User: The target is bacterial large ribosomal subunit protein bL9: MKVILIKQVDKLGVAGDVVDVASGYGRNFLIAKGLAQEATSDAIIQAQSSKQKKEKKKSDQEKKINKLKSALENQTILVRASSNKEGHLFGGVGPKEIAQAISKRKKINIDPKQIKLAHHFKALGIHEVVLQLSGDNKTKFTVDIQSSNE

The starting minibinder is: SKRAERRFKRFARRLSRKLIRALRKIIKKYGFSRKQTRELMSIIKRSLRLTLRILLREWKKSGGKFSEKDVRDKLRIRERWFRAFFRRKKKKKQ

This is the structural model for those sequences.
Amino acid sequence: MKVILIKQVDKLGVAGDVVDVASGYGRNFLIAKGLAQEATSDAIIQAQSSKQKKEKKKSDQEKKINKLKSALENQTILVRASSNKEGHLFGGVGPKEIAQAISKRKKINIDPKQIKLAHHFKALGIHEVVLQLSGDNKTKFTVDIQSSNE
Amino acid sequence: SKRAERRFKRFARRLSRKLIRALRKIIKKYGFSRKQTRELMSIIKRSLRLTLRILLREWKKSGGKFSEKDVRDKLRIRERWFRAFFRRKKKKKQ
């Protein structure tokens, strides 16, 4: 009998796969345990639609990552912040402020959590910033913090 | 006018090149590696390109009243920030 996997099953396949199995194994184990559903015509159509949606989402996410890397890698982002006359920032510049500057300058929204800073920046000038894209994928850029009271 | 704008751009670029040369000498004094030197010079050039665009915008906004002293003062401030950046970069390697 043919079944559509709901969850990954070792040596059989991943969620969304249509597989042909022995009738007893399919009914009494896979379907009964919620690991698969019967491969009716409607279920196959839904599985194909879901798979296409998932592939499109993955492709769209990869495009977003590449766009973000190309926009920021080895670039300099202007950040305006209040400072005293010696160049010390009153409130500091952290991930939130950098994300806002990127949105303003590049029209790209990022999650501040992707910006890896040990401490907020406390002074005007040039600072290096690392952005976490996905897993081990990182990009490095600089921020140029200038006084907003100019 | 277009002639005054070209003159301002020439002046600002000349001072920027002078600053780049001075900063390269400072990088040599700190003993950064060849790879680090290329990275630092790239950062300097990008930041100064941004600074020149901002200076030109301010010059236009003032109707051309932005003085040579104003340009020198802004680039002097930029030099201080680069020196501070080099010191931070060198400390992280220790």

Where is the site?

Reply: Mainly on the target's strands, around Thr76 to Arg80, Ile126 to Glu128 and Thr142 to Gln146, facing binder helices 2 and 3. All structures and binding outcomes here are computed, with no experiment behind them.

User: Is the S47A design a poorer binder than the parent sequence?

Reply: No, it is predicted to be equivalent. Ser47 in helix 2 hydrogen-bonds to target Asp144, while alanine only grazes Asp144 and Ile126. That bond appears dispensable, and the parent stays.

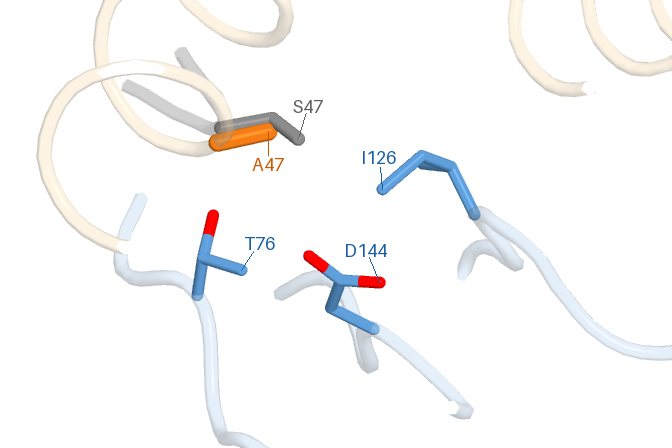
S47A beside target Thr76, Ile126 and Asp144, with the old side chain gray, the new one orange and target residues blue. Here and below, any dashes link polar atoms that lie close in one sampled model; only those that persist from model to model count as bonds in the text.

User: Keep, cut or indifferent on F85H?

Reply: Cut; predicted binding is far worse. Phe85 in helix 3 rests against target Ile126 and Glu128, and with histidine no reliable pose emerges. The smaller, more polar ring probably covers Ile126 poorly.

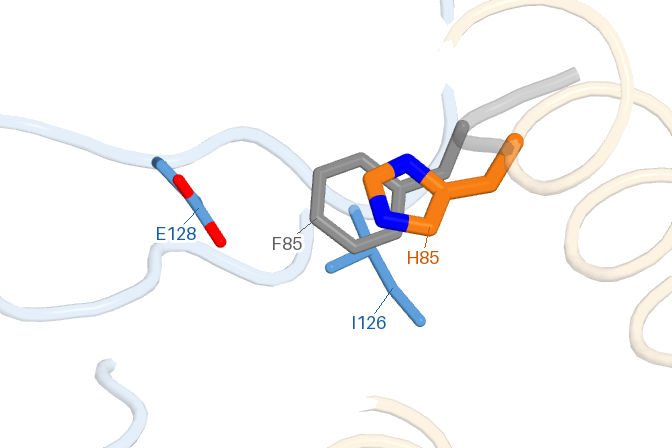
F85H with target Ile126 and Glu128.

User: Does K89G raise, lower or preserve binding?

Reply: It lowers predicted binding sharply, so it is dropped. Lys89 in helix 3 forms a salt bridge with target Glu128, despite nearby target Lys140. The glycine design has no dependable pose, perhaps because it both loses that bridge and loosens the helix.

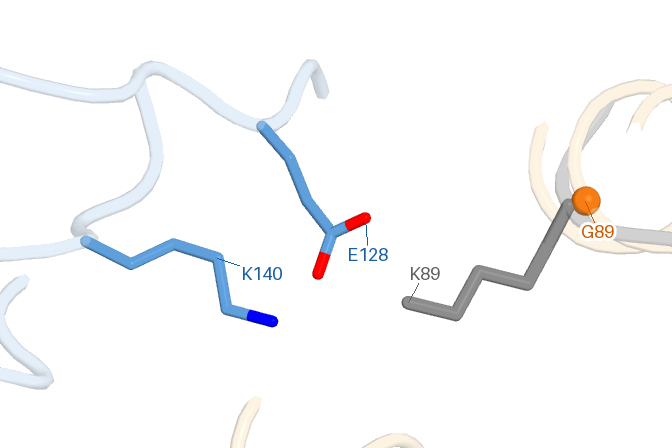
K89G laid onto the earlier design's pose, with target Glu128 and Lys140.

User: Is L50D likely to gain or lose affinity?

Reply: It is predicted to gain, and becomes the parent. Leu50 in helix 2 only brushes target Thr76, Leu78 and Asp144. Aspartate sits against Leu78, though near the like-charged Asp144. Binder Thr51 and the Ser47 backbone gain hydrogen bonds to target Gln146, binder Ile43 shifts from Thr142 to Ile126, and binder Glu39 loses its bridge to Lys140. The benefit may come from this resettling.

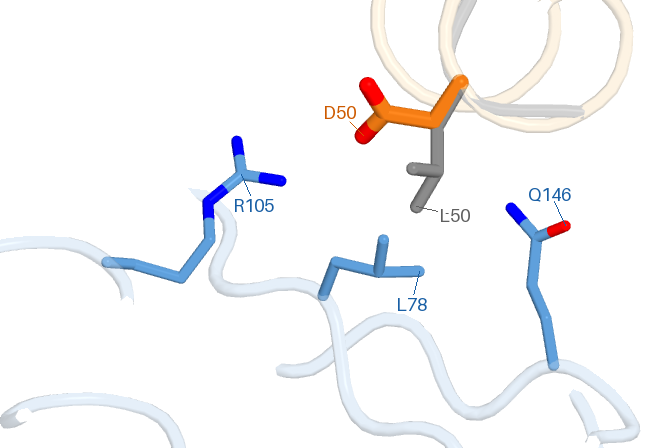
L50D with target Leu78, Arg105 and Gln146, the old binder laid onto the new pose.

User: Do D50G, R80N and W81Y together make the binder stick better?

Reply: No, predicted binding is much worse, and the parent stays. Gly50 gives up target Leu78, and binder position 80 in helix 3 loses a faint touch on Glu86. Trp81 lies against target Gly87, Ala123 and Leu124, whereas tyrosine meets Leu124 and Gly125. Binder Ile54 also leaves target Arg80. No single mutation can be blamed.

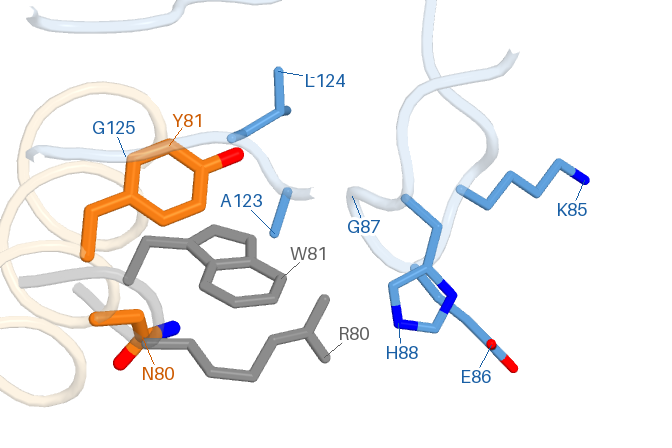
W81Y and R80N with target Lys85 to His88 and Ala123 to Gly125.

User: Is K74R a poorer binder than the parent?

Reply: No, it is predicted to be better, and is carried forward. Neither residue at this helix 3 position holds a steady target contact. Binder Ile77 newly meets target Glu86, but the contacts do not clearly explain the gain.

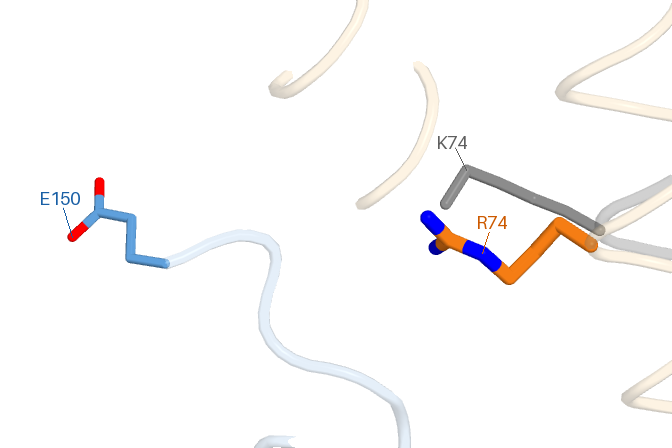
K74R with target Glu150.

User: What is your call on Q36E, R46Q and E58Q together?

Reply: Indifferent; predicted binding is flat, so the parent stays. All lie in helix 2, with position 36 making no stable contact either way. Arg46 hydrogen-bonds to target Thr76, while glutamine bonds to its backbone and rests against it. Gln58 loses the glutamate's salt bridge to target Arg80, but binder Asp50 gains one to Arg105. Gains and losses may cancel.

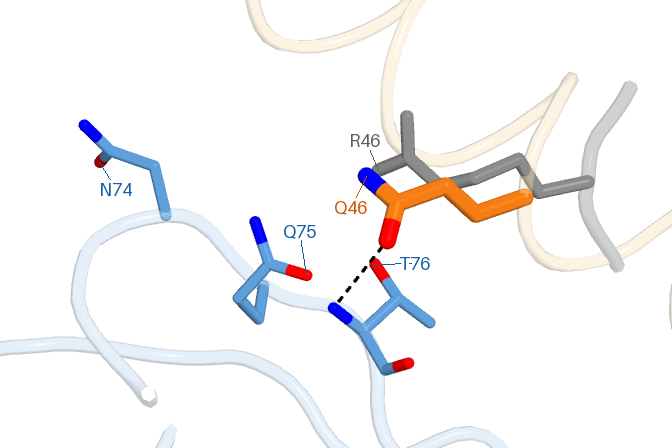
R46Q with target Asn74, Gln75 and Thr76.

User: Does E39K raise, lower or preserve binding?

Reply: It preserves predicted binding and is not adopted. Glu39 in helix 2 has no lasting contact in this parent, and lysine merely skims target Asn74, so charge here seems to matter little.

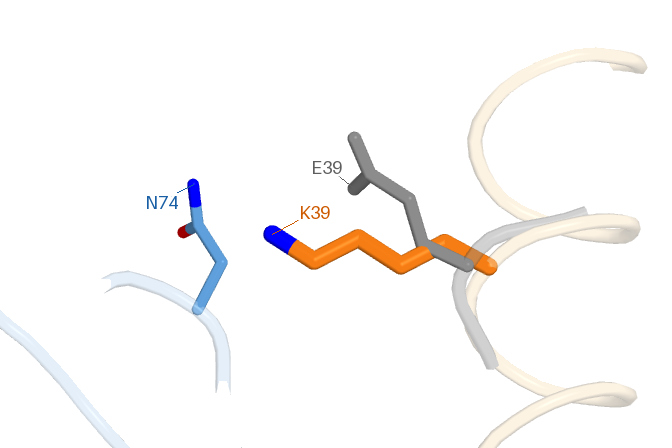
E39K with target Asn74.

User: Is E58Q alone likely to gain or lose affinity?

Reply: It is predicted to lose affinity, so Glu58 stays. Glutamate pairs with target Arg80 and touches Asn149, whereas neutral glutamine lies against Glu150. The missing salt bridge is the likely cost, which the accompanying mutations may have offset earlier.

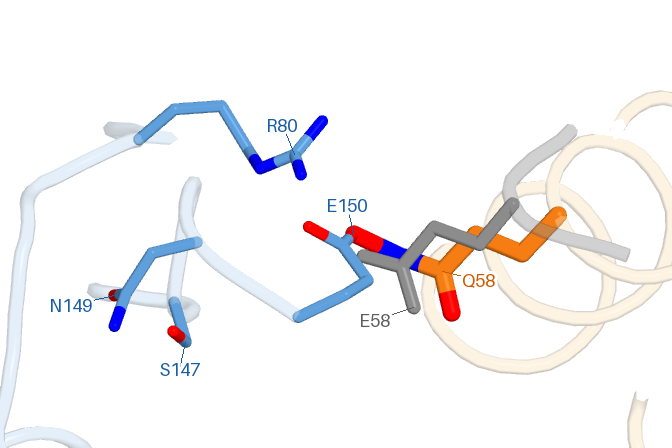
E58Q with target Arg80, Ser147, Asn149 and Glu150.

User: Do R46Q, I77R and W81Q together make it stick better?

Reply: Yes, predicted binding improves, giving a new parent. Gln46 replaces arginine's bond to target Thr76 with bonds to the backbones of Asn74 and Thr76. Position 77 trades contact with target Glu86 for a salt bridge to Glu150, which binder Arg74 now also meets. Gln81 gives up tryptophan's contacts with target Glu86 to His88 and Ala123, lying against Leu124 and Gly125. Binder Asp50 pairs with target Arg105 and escapes Asp144. Better charge pairing plausibly helps, but the credit cannot be divided.

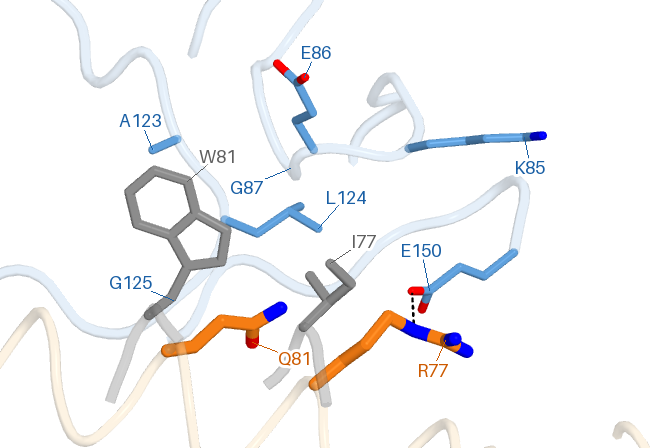
W81Q and I77R with target Lys85 to Gly87, Ala123 to Gly125 and Glu150.

User: Is the design with R57G, R77K and R88S a poorer binder?

Reply: No, it is predicted to be equivalent, and the parent stays. Gly57 in helix 2 removes a positive charge near target Arg80. Lys77 keeps the bridge to Glu150, while Ser88 in helix 3 loses arginine's hydrogen bond to the target's Ile126 backbone. Either positive residue seems workable at 77.

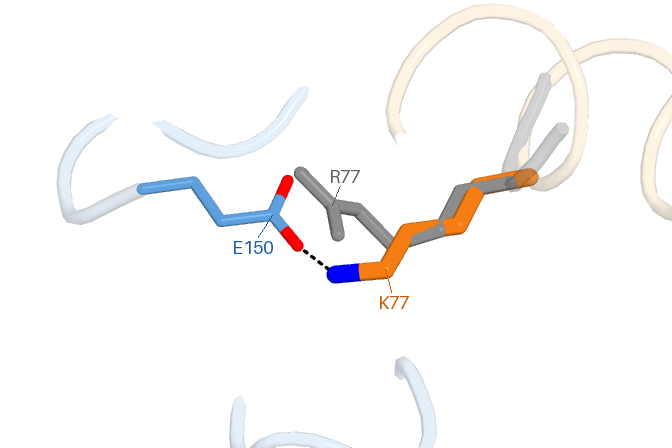
R77K with target Glu150.

User: Keep, cut or indifferent on F8L, R78V and Q81H together?

Reply: Cut; predicted binding falls steeply, with no trustworthy pose. In the parent, Phe8 in helix 1 has no steady target contact, Gln81 meets target Leu124 and Gly125, and Arg78 in helix 3 bridges to Asp144 and touches Gln146. Valine cannot form that bridge, making it a suspect, though no design isolates it.

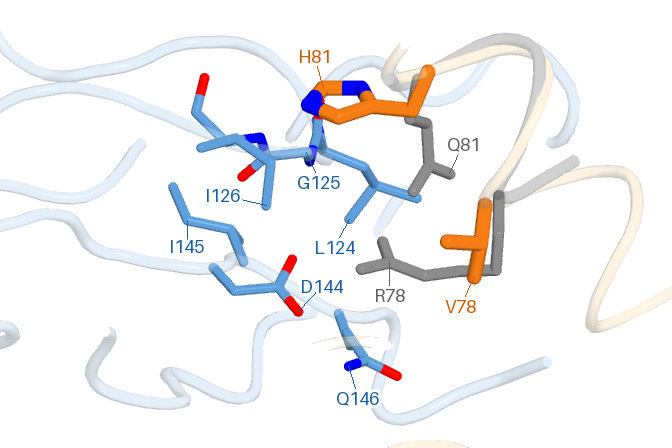
Q81H and R78V laid onto the earlier design's pose, with target Leu124 to Ile126 and Asp144 to Gln146.

User: Does R88L raise, lower or preserve binding?

Reply: It preserves predicted binding, leaving the parent unchanged. Leucine loses the hydrogen bond to the target's Ile126 backbone and finds no stable replacement, suggesting that bond adds little.

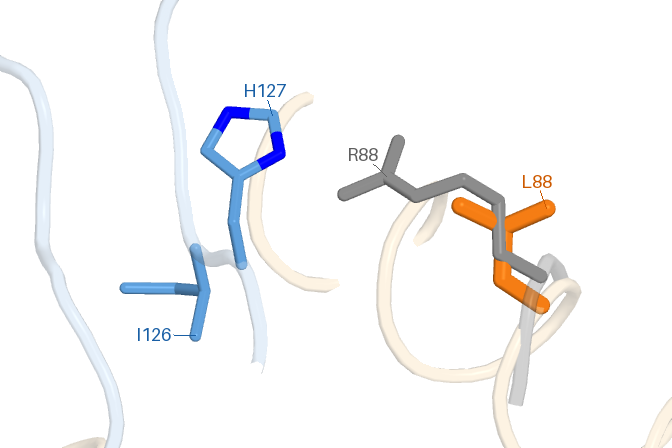
R88L with target Ile126 and His127.

User: Is R88M likely to gain or lose affinity?

Reply: Likely neither; predicted affinity holds, as does the parent. Methionine also forfeits the backbone bond, while binder Lys89 gains packing against target Glu128. Position 88 appears tolerant.

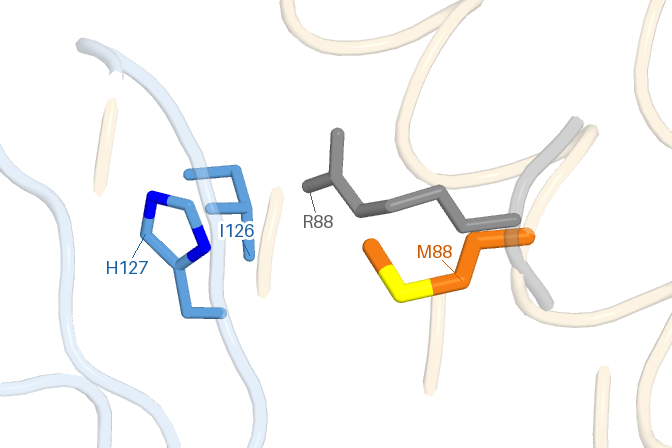
R88M with target Ile126 and His127.

User: Does S47L make it stick better?

Reply: No, predicted binding is far worse, so Ser47 stays. Leucine swaps the hydrogen bond to target Asp144 for packing against Thr76, Ile126 and Asp144. Binder Ile43 loses Ile126 and Thr142, and Gln46 loses Asn74, although Gln81 gains a bond to Gln146. Since alanine is tolerated, bulk probably pushes helix 2 out of place.

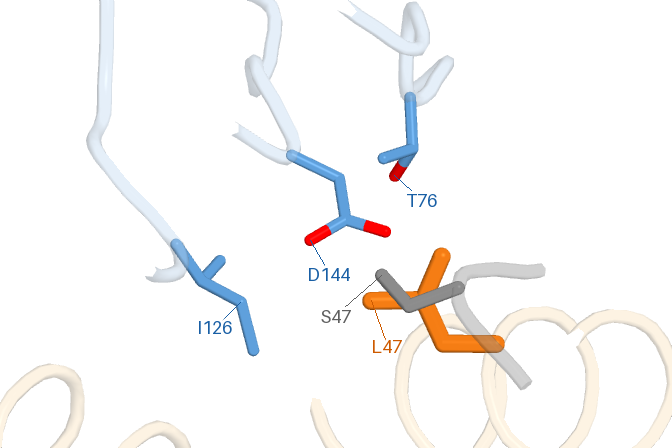
S47L with target Thr76, Ile126 and Asp144.

User: Which design is best overall?

Reply: The one carrying R46Q, L50D, K74R, I77R and W81Q, predicted to bind far better than the start, with a confidently modelled interface: SKRAERRFKRFARRLSRKLIRALRKIIKKYGFSRKQTRELMSIIKQSLRDTLRILLREWKKSGGKFSEKDVRDRLRRRERQFRAFFRRKKKKKQ

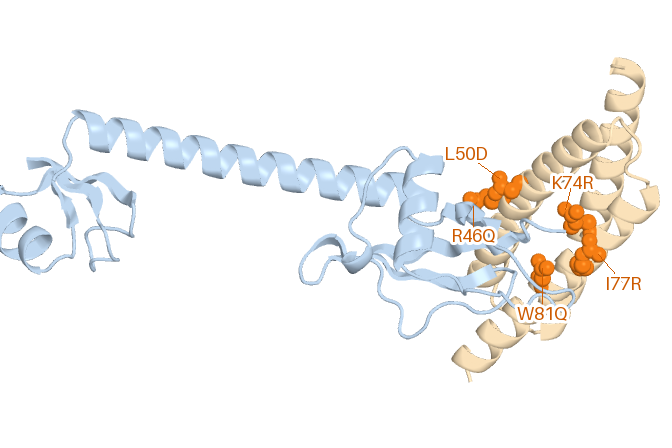
The final complex, with the target pale blue, the binder pale orange and side chains that differ from the start as orange spheres.

User: What does this target want from a binder?

Reply: The predictions favor hydrophobic cover for target Ile126 from binder Phe85, alongside Phe82 and Ile43, with a small residue at 47. Around that, they favor matched charges: binder Lys89 with target Glu128, Arg78 with Asp144, Asp50 with Arg105, and positive residues at 74 and 77 with Glu150. Binder Gln46 and Thr51 add hydrogen bonds, though support for 46, 77 and 78 comes from combined mutations, and 43, 51 and 82 are never varied. Binder positions 39 and 88 look forgiving. The changes to avoid are bulk at 47, histidine at 85, glycine at 89 and neutralizing Glu58 on its own.